A nanobody against a Peptococcus zinicin-like metallopeptidase

The starting design was a 112-residue nanobody directed at a zinicin-like metallopeptidase from Peptococcus, or possibly one domain of it. All structures and binding effects here were computed, and only experiments could confirm them.

Target sequence: MAFPDIDEVQEMLEAACEEIPAAFYDELNLGIHLEPQVYLHPEGHGDLYILGQYSVSMIGSQISIYYGSFARVFAHADRAQVAREVRDTLLHEFRHHMEHRAGERDLEIEDELEMAAYHHEYAKRIGD

Starting design: EVQLVESGGGLVQAGGSLRLSCVASGITYLYGERAWYRQPPGNERDWVATISGFKTKYADSVKGRFTVSRDNAKNTLYLQMNSLEPEDTATYYCWDLPRQIWGQGTLVTVSS

Residues are numbered sequentially along each chain, without an antibody scheme. The binder's CDR1 loop lay along target residues N29 to H33, where a loop runs into a strand, with binder L30 and E33 making backbone hydrogen bonds to target I32 and N29. CDR2 met the region from target C17 to D26, CDR3 touched target N29 and L30, and framework N72 rested on target E14. Each variant was built on the best design so far, and its changes were dropped unless noted.

Variant 1 combined Y29F and E33D in CDR1. Binder Y29 had packed on target H33, while E33 had packed and hydrogen-bonded with target N29. Judged against the starting design, its predicted hold was much looser. No reliable pose emerged. Aspartate retains the charge and backbone but has less reach, which may have mattered, though the changes could not be separated.

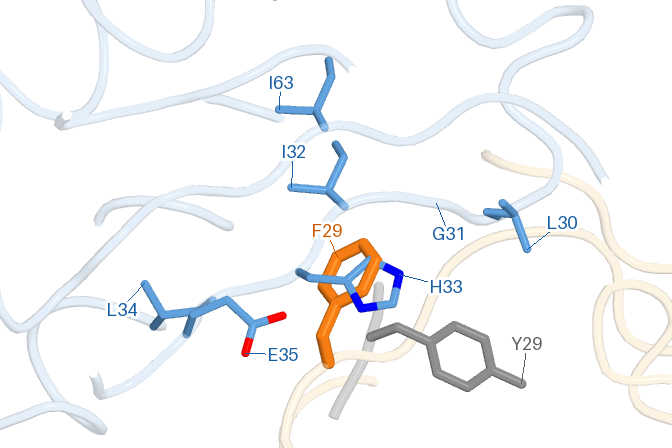
Y29F overlaid on the earlier pose near target H33, with the old side chain gray, the new one orange and target residues blue. These views use one predicted model apiece and draw its polar contacts as dashes; the text follows the consensus of the predictions, so the two can differ.

Variant 2 carried I27M and G53D. Binder I27 had rested on target H33, and G53 had grazed target Y25. With both changes in place, the binder was predicted to bind far more loosely. Its placement was uncertain. A charged side chain may fit poorly where glycine approached an aromatic ring.

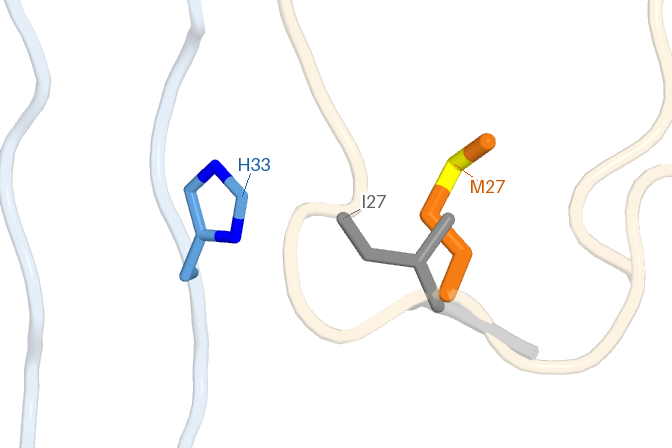
I27M overlaid on the earlier pose, beside target H33.

Variant 3 paired Y31V with K55Y. Binder Y31 had packed against target C17 and Y25, while K55 had touched target A22 and formed a salt bridge with D26. According to the model, the pair likely diminished binding greatly. No trustworthy complex resulted. Losing either the broad ring or the positive charge could have been responsible.

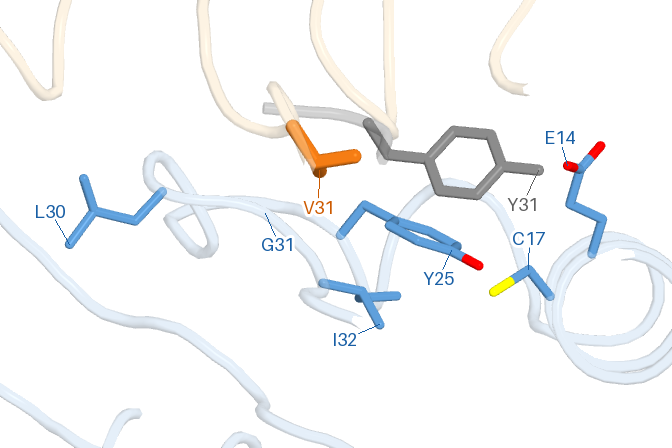
Y31V overlaid on the earlier pose, near target C17 and Y25.

Variant 4 joined Y29F to F54I. Binder Y29 had contacted target H33, and F54 had covered target C17, E18 and Y25. Predicted affinity went sharply down. The model settled on no pose. Branched isoleucine may cover this helical surface less well than a flat ring, although it was not tested alone here.

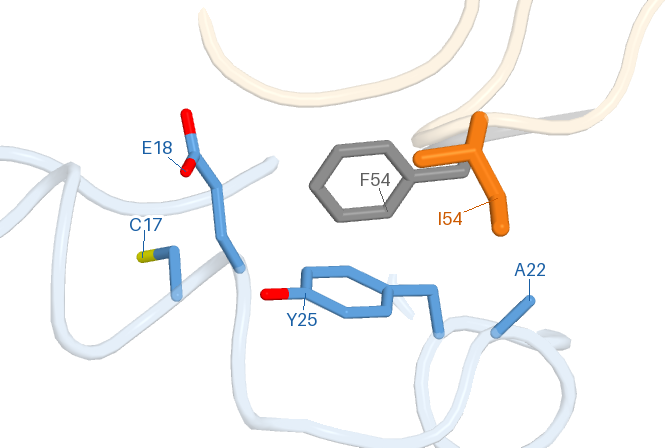
F54I overlaid on the earlier pose, among target C17, E18, A22 and Y25.

Variant 5 made one CDR3 change, P98M, where proline had packed on target N29 and L30. Against the starting design, its predicted hold was much firmer, and it became the best design so far. M98 packed on target L30 and H33, its long, flexible side chain plausibly bridging loop and strand. Other contacts shifted too: binder L30 gained target E14, K55 added packing on target D26, F54 traded target C17 and E18 for A22, and I27 left target H33. The benefit may partly have reflected this resettling.

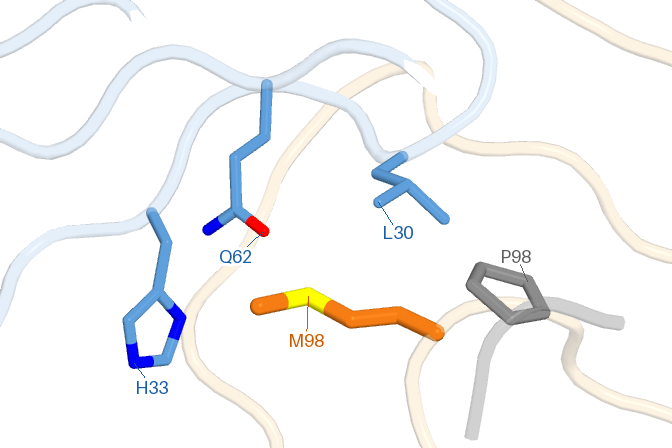
P98M near target L30, H33 and Q62, with the old binder overlaid on the new pose.

Variant 6 introduced F54H, where the binder's phenylalanine now lay on target A22 and Y25. With histidine there, the binder was expected to bind far more loosely. No dependable pose was found. Histidine is aromatic but smaller and more polar, suggesting that this patch preferred a hydrophobic ring.

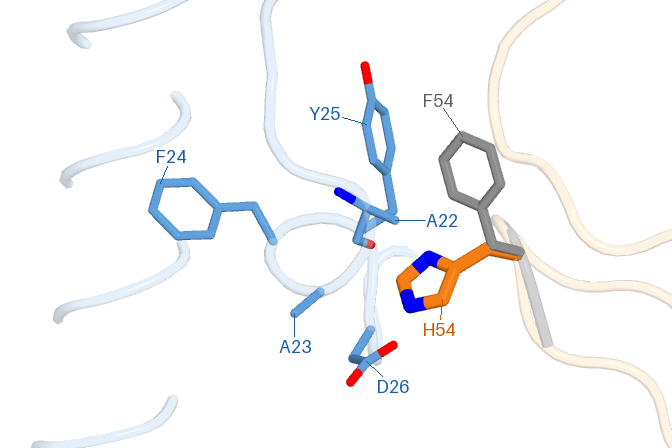
F54H overlaid on the earlier pose, beside target A22 and Y25.

Variant 7 combined L30W and F54H. Binder L30 had packed on target E14 and bonded to the backbone of I32, and F54 had contacted target A22 and Y25. By the model's account, binding likely fell steeply. The pose was unresolved. Tryptophan might have been too bulky between helix and strand, but F54H alone had already produced such a loss.

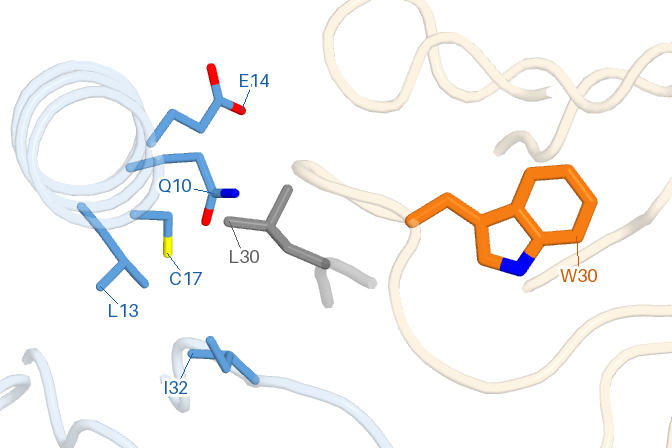
L30W overlaid on the earlier pose, near target L13, E14 and I32.

Variant 8 carried S52D and L97D. Binder S52 had brushed target L28 and N29, while L97 had packed on target N29 and L30. The affinity prediction dropped sharply. The binder could not be placed with confidence. Burying a carboxylate near either target leucine would probably be costly, since it must shed its water.

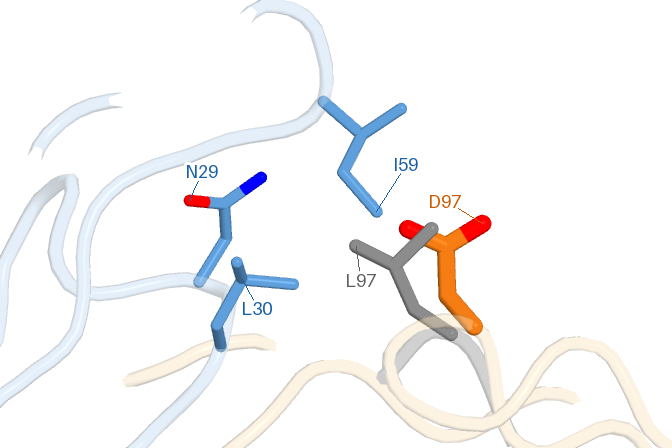
L97D overlaid on the earlier pose, near target N29, L30 and I59.

Variant 9 paired Y29M with G32T. Binder Y29 had lain on target H33, and G32 had only skimmed target N29, L30 and G31. Compared with the best design so far, its predicted hold was looser. M29 still packed on target H33, and T32 hydrogen-bonded to the backbone of target L30. That extra bond may not have repaid the loss of a ring or the crowding from a branched side chain.

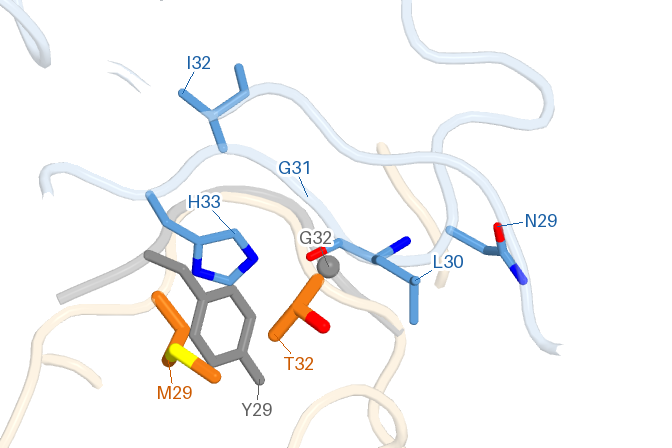
G32T and Y29M beside target N29 through H33.

Variant 10 changed the same binder residues, with Y29S at the target H33 contact and G32N beside target N29 to G31. So altered, the binder was predicted to bind much more loosely. No convincing pose appeared. Serine offers little packing surface, and asparagine may have been too large for the glycine site.

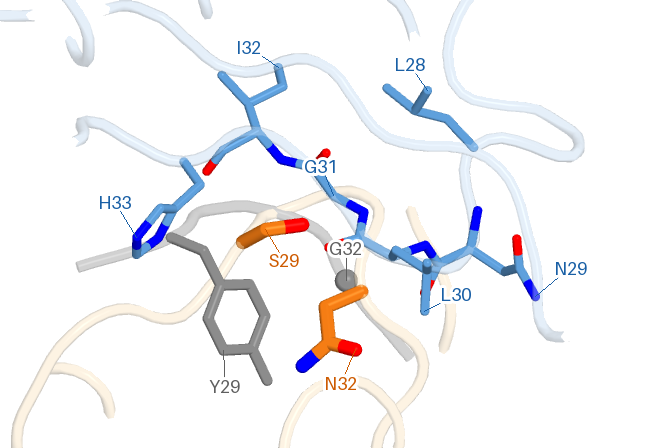
Y29S and G32N overlaid on the earlier pose, along target L28 through H33.

Variant 11 introduced G53Q, where the binder's glycine had made glancing contact with target Y25. The model indicated that this likely weakened binding greatly. The complex was poorly defined. Together with variant 2, this suggested little room for a side chain, or a CDR2 backbone shape that needed glycine.

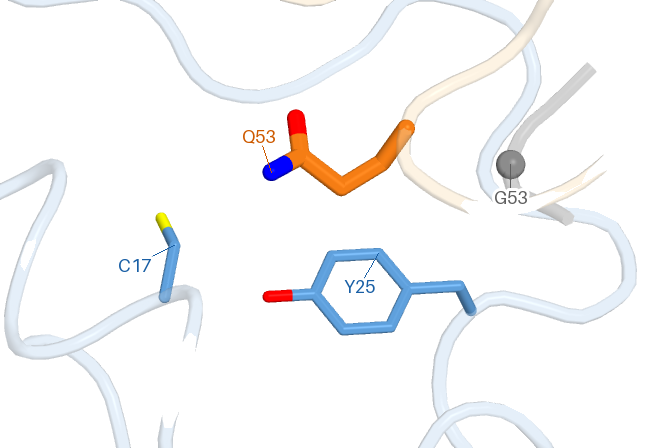
G53Q near target C17 and Y25.

Variant 12 combined Y29R and F54H, replacing the binder rings on target H33 and on target A22 and Y25, respectively. Computed affinity went far down. No pose could be trusted. Because F54H was damaging alone, little could be learned about arginine.

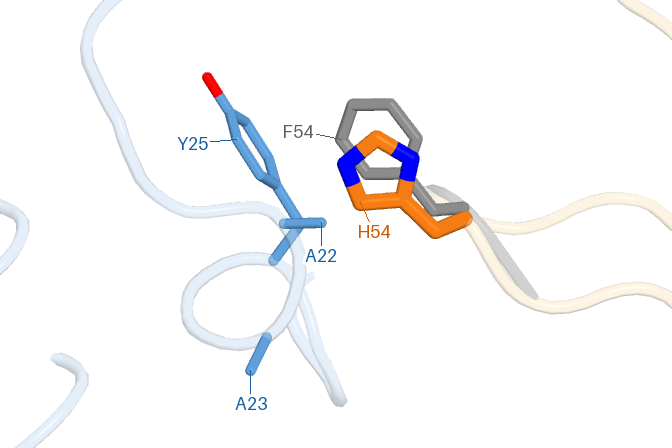
F54H overlaid on the earlier pose, near target A22, A23 and Y25.

Variant 13 made the change S52K, where the binder's serine had lightly touched target L28 and N29. Beside the best design so far, its predicted hold was much looser. Its position on the target was unclear. As aspartate had also fared poorly here, albeit with another change, the site probably suited a small, uncharged residue.

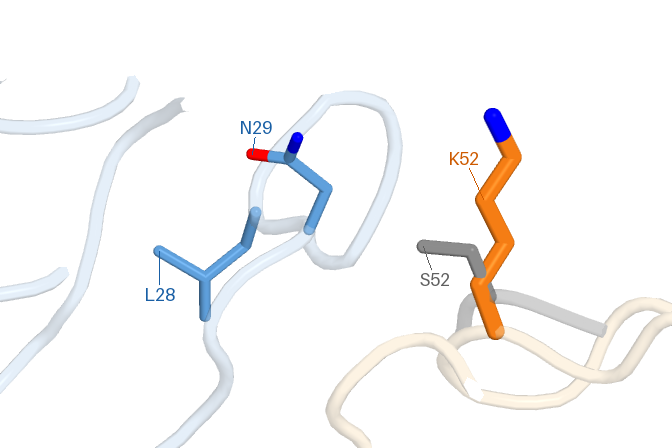
S52K beside target L28 and N29.

Variant 14 paired G32A with R99S. Binder G32 had grazed target N29, L30 and G31, while R99 had no lasting target contact. With these changes, the binder was predicted to bind more tightly, and both were carried forward. A32 packed on target L30, S99 made no steady contact, and binder K55 lost its packing on target D26 but kept the salt bridge. Alanine's methyl group may have filled a gap too small for threonine or asparagine, though an indirect contribution from R99S remained possible.

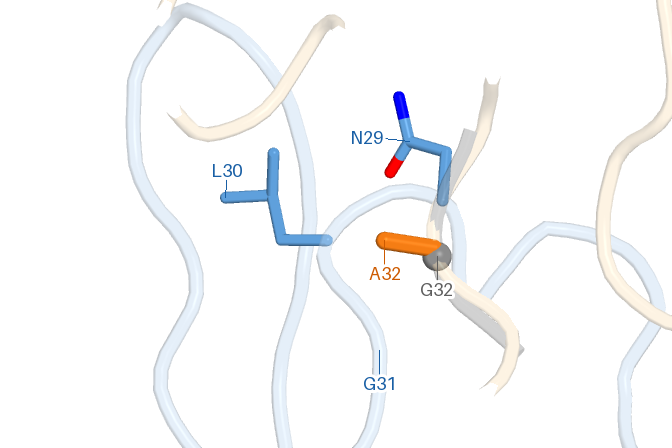
G32A beside target N29, L30 and G31.

Variant 15 introduced L97S, where the binder's leucine had packed on target N29 and L30. The model suggested that this likely reduced binding greatly. S97 hydrogen-bonded to the backbone of target N29. Binder L30 and K55 gained packing on target L13 and D26, respectively, while binder T28 lost a backbone hydrogen bond with target Q10. Serine's polar contact apparently could not replace leucine's hydrophobic cover.

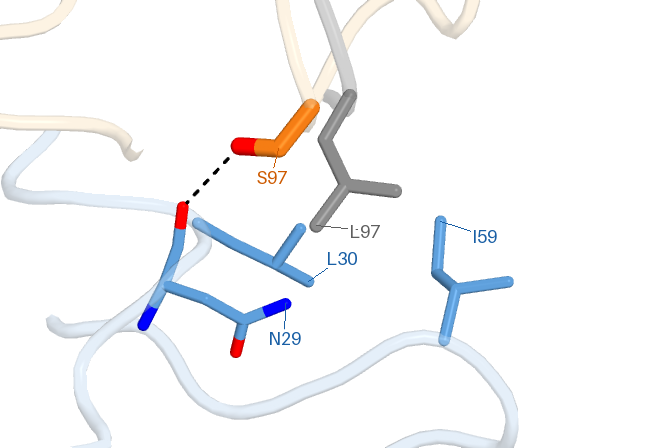
L97S near target N29, L30 and I59.

Variant 16 tested F54I alone, replacing the binder ring on target A22 and Y25. Predicted affinity went down. I54 kept target A22 but lost Y25, and binder E33 stopped packing on target N29. Hydrophobicity alone seemed insufficient, probably because the ring was needed to reach target Y25.

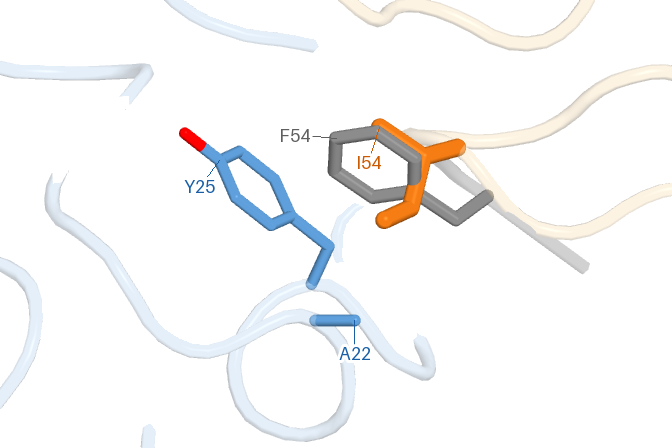
F54I beside target A22 and Y25.

Variant 17 combined Y29F and M98A. Binder Y29 had packed on target H33, and M98 on target L30 and H33. Against the best design so far, its predicted hold was about the same, so neither change was kept. F29 contacted target H33 and Q62, while A98 retained only target L30. The three shifts at binder T28, L30 and K55 from variant 15 recurred. The changes may have offset each other, or removing proline may have mattered more in variant 5 than adding methionine.

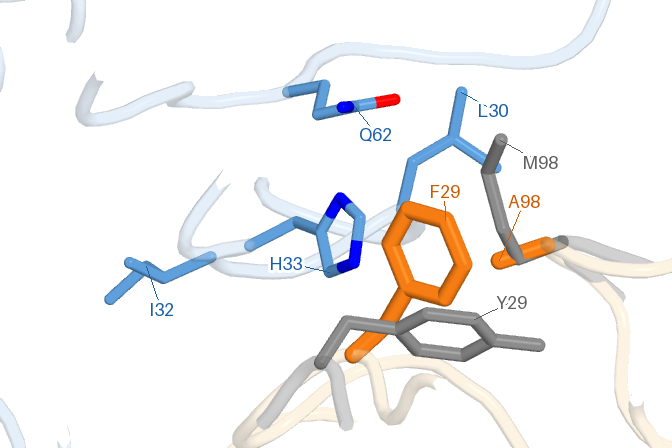
Y29F and M98A among target L30, I32, H33 and Q62.

Variant 18 carried T28S and K55Y. Binder T28 had made a backbone hydrogen bond with target Q10, and K55 a salt bridge with target D26. With both replaced, the binder was expected to bind far more loosely. S28 only brushed target Q10, and Y55 held no steady contact. The missing salt bridge was a plausible cause, consistent with variant 3, but K55Y was never tested alone.

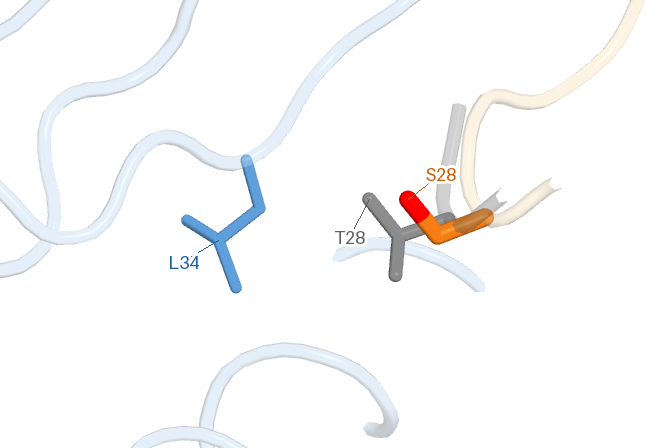
T28S with target L34.

The best design overall was variant 14, carrying G32A, P98M and R99S. It had a confidently modelled interface and was predicted to bind far better than the starting design.

Final design: EVQLVESGGGLVQAGGSLRLSCVASGITYLYAERAWYRQPPGNERDWVATISGFKTKYADSVKGRFTVSRDNAKNTLYLQMNSLEPEDTATYYCWDLMSQIWGQGTLVTVSS

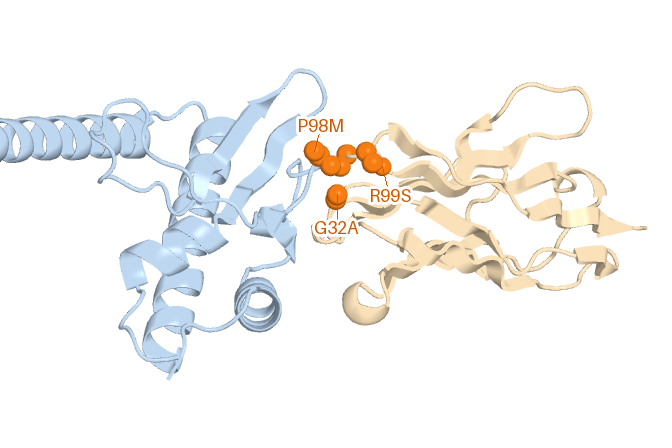
The final complex, with the target pale blue, the binder pale orange and side chains differing from the start as orange spheres.

The predictions favored a binder that ran CDR1 along the target's loop and strand, with backbone bonds from binder L30 and E33 to target I32 and N29, and covered target L30 with nonpolar side chains. That meant leucine at binder position 97, probably alanine at 32, and methionine rather than proline at 98, where alanine was tolerated alongside Y29F. They favored phenylalanine at binder 54 against target A22 and Y25. With less certainty, since these changed only in pairs, they favored aromatic rings at binder 29 and 31, against target H33 and target C17 and Y25, and lysine at 55 opposite target D26. They disfavored enlarging binder S52 or G53, putting histidine or isoleucine at 54, and trading the hydrophobic packing at 97 for a polar contact.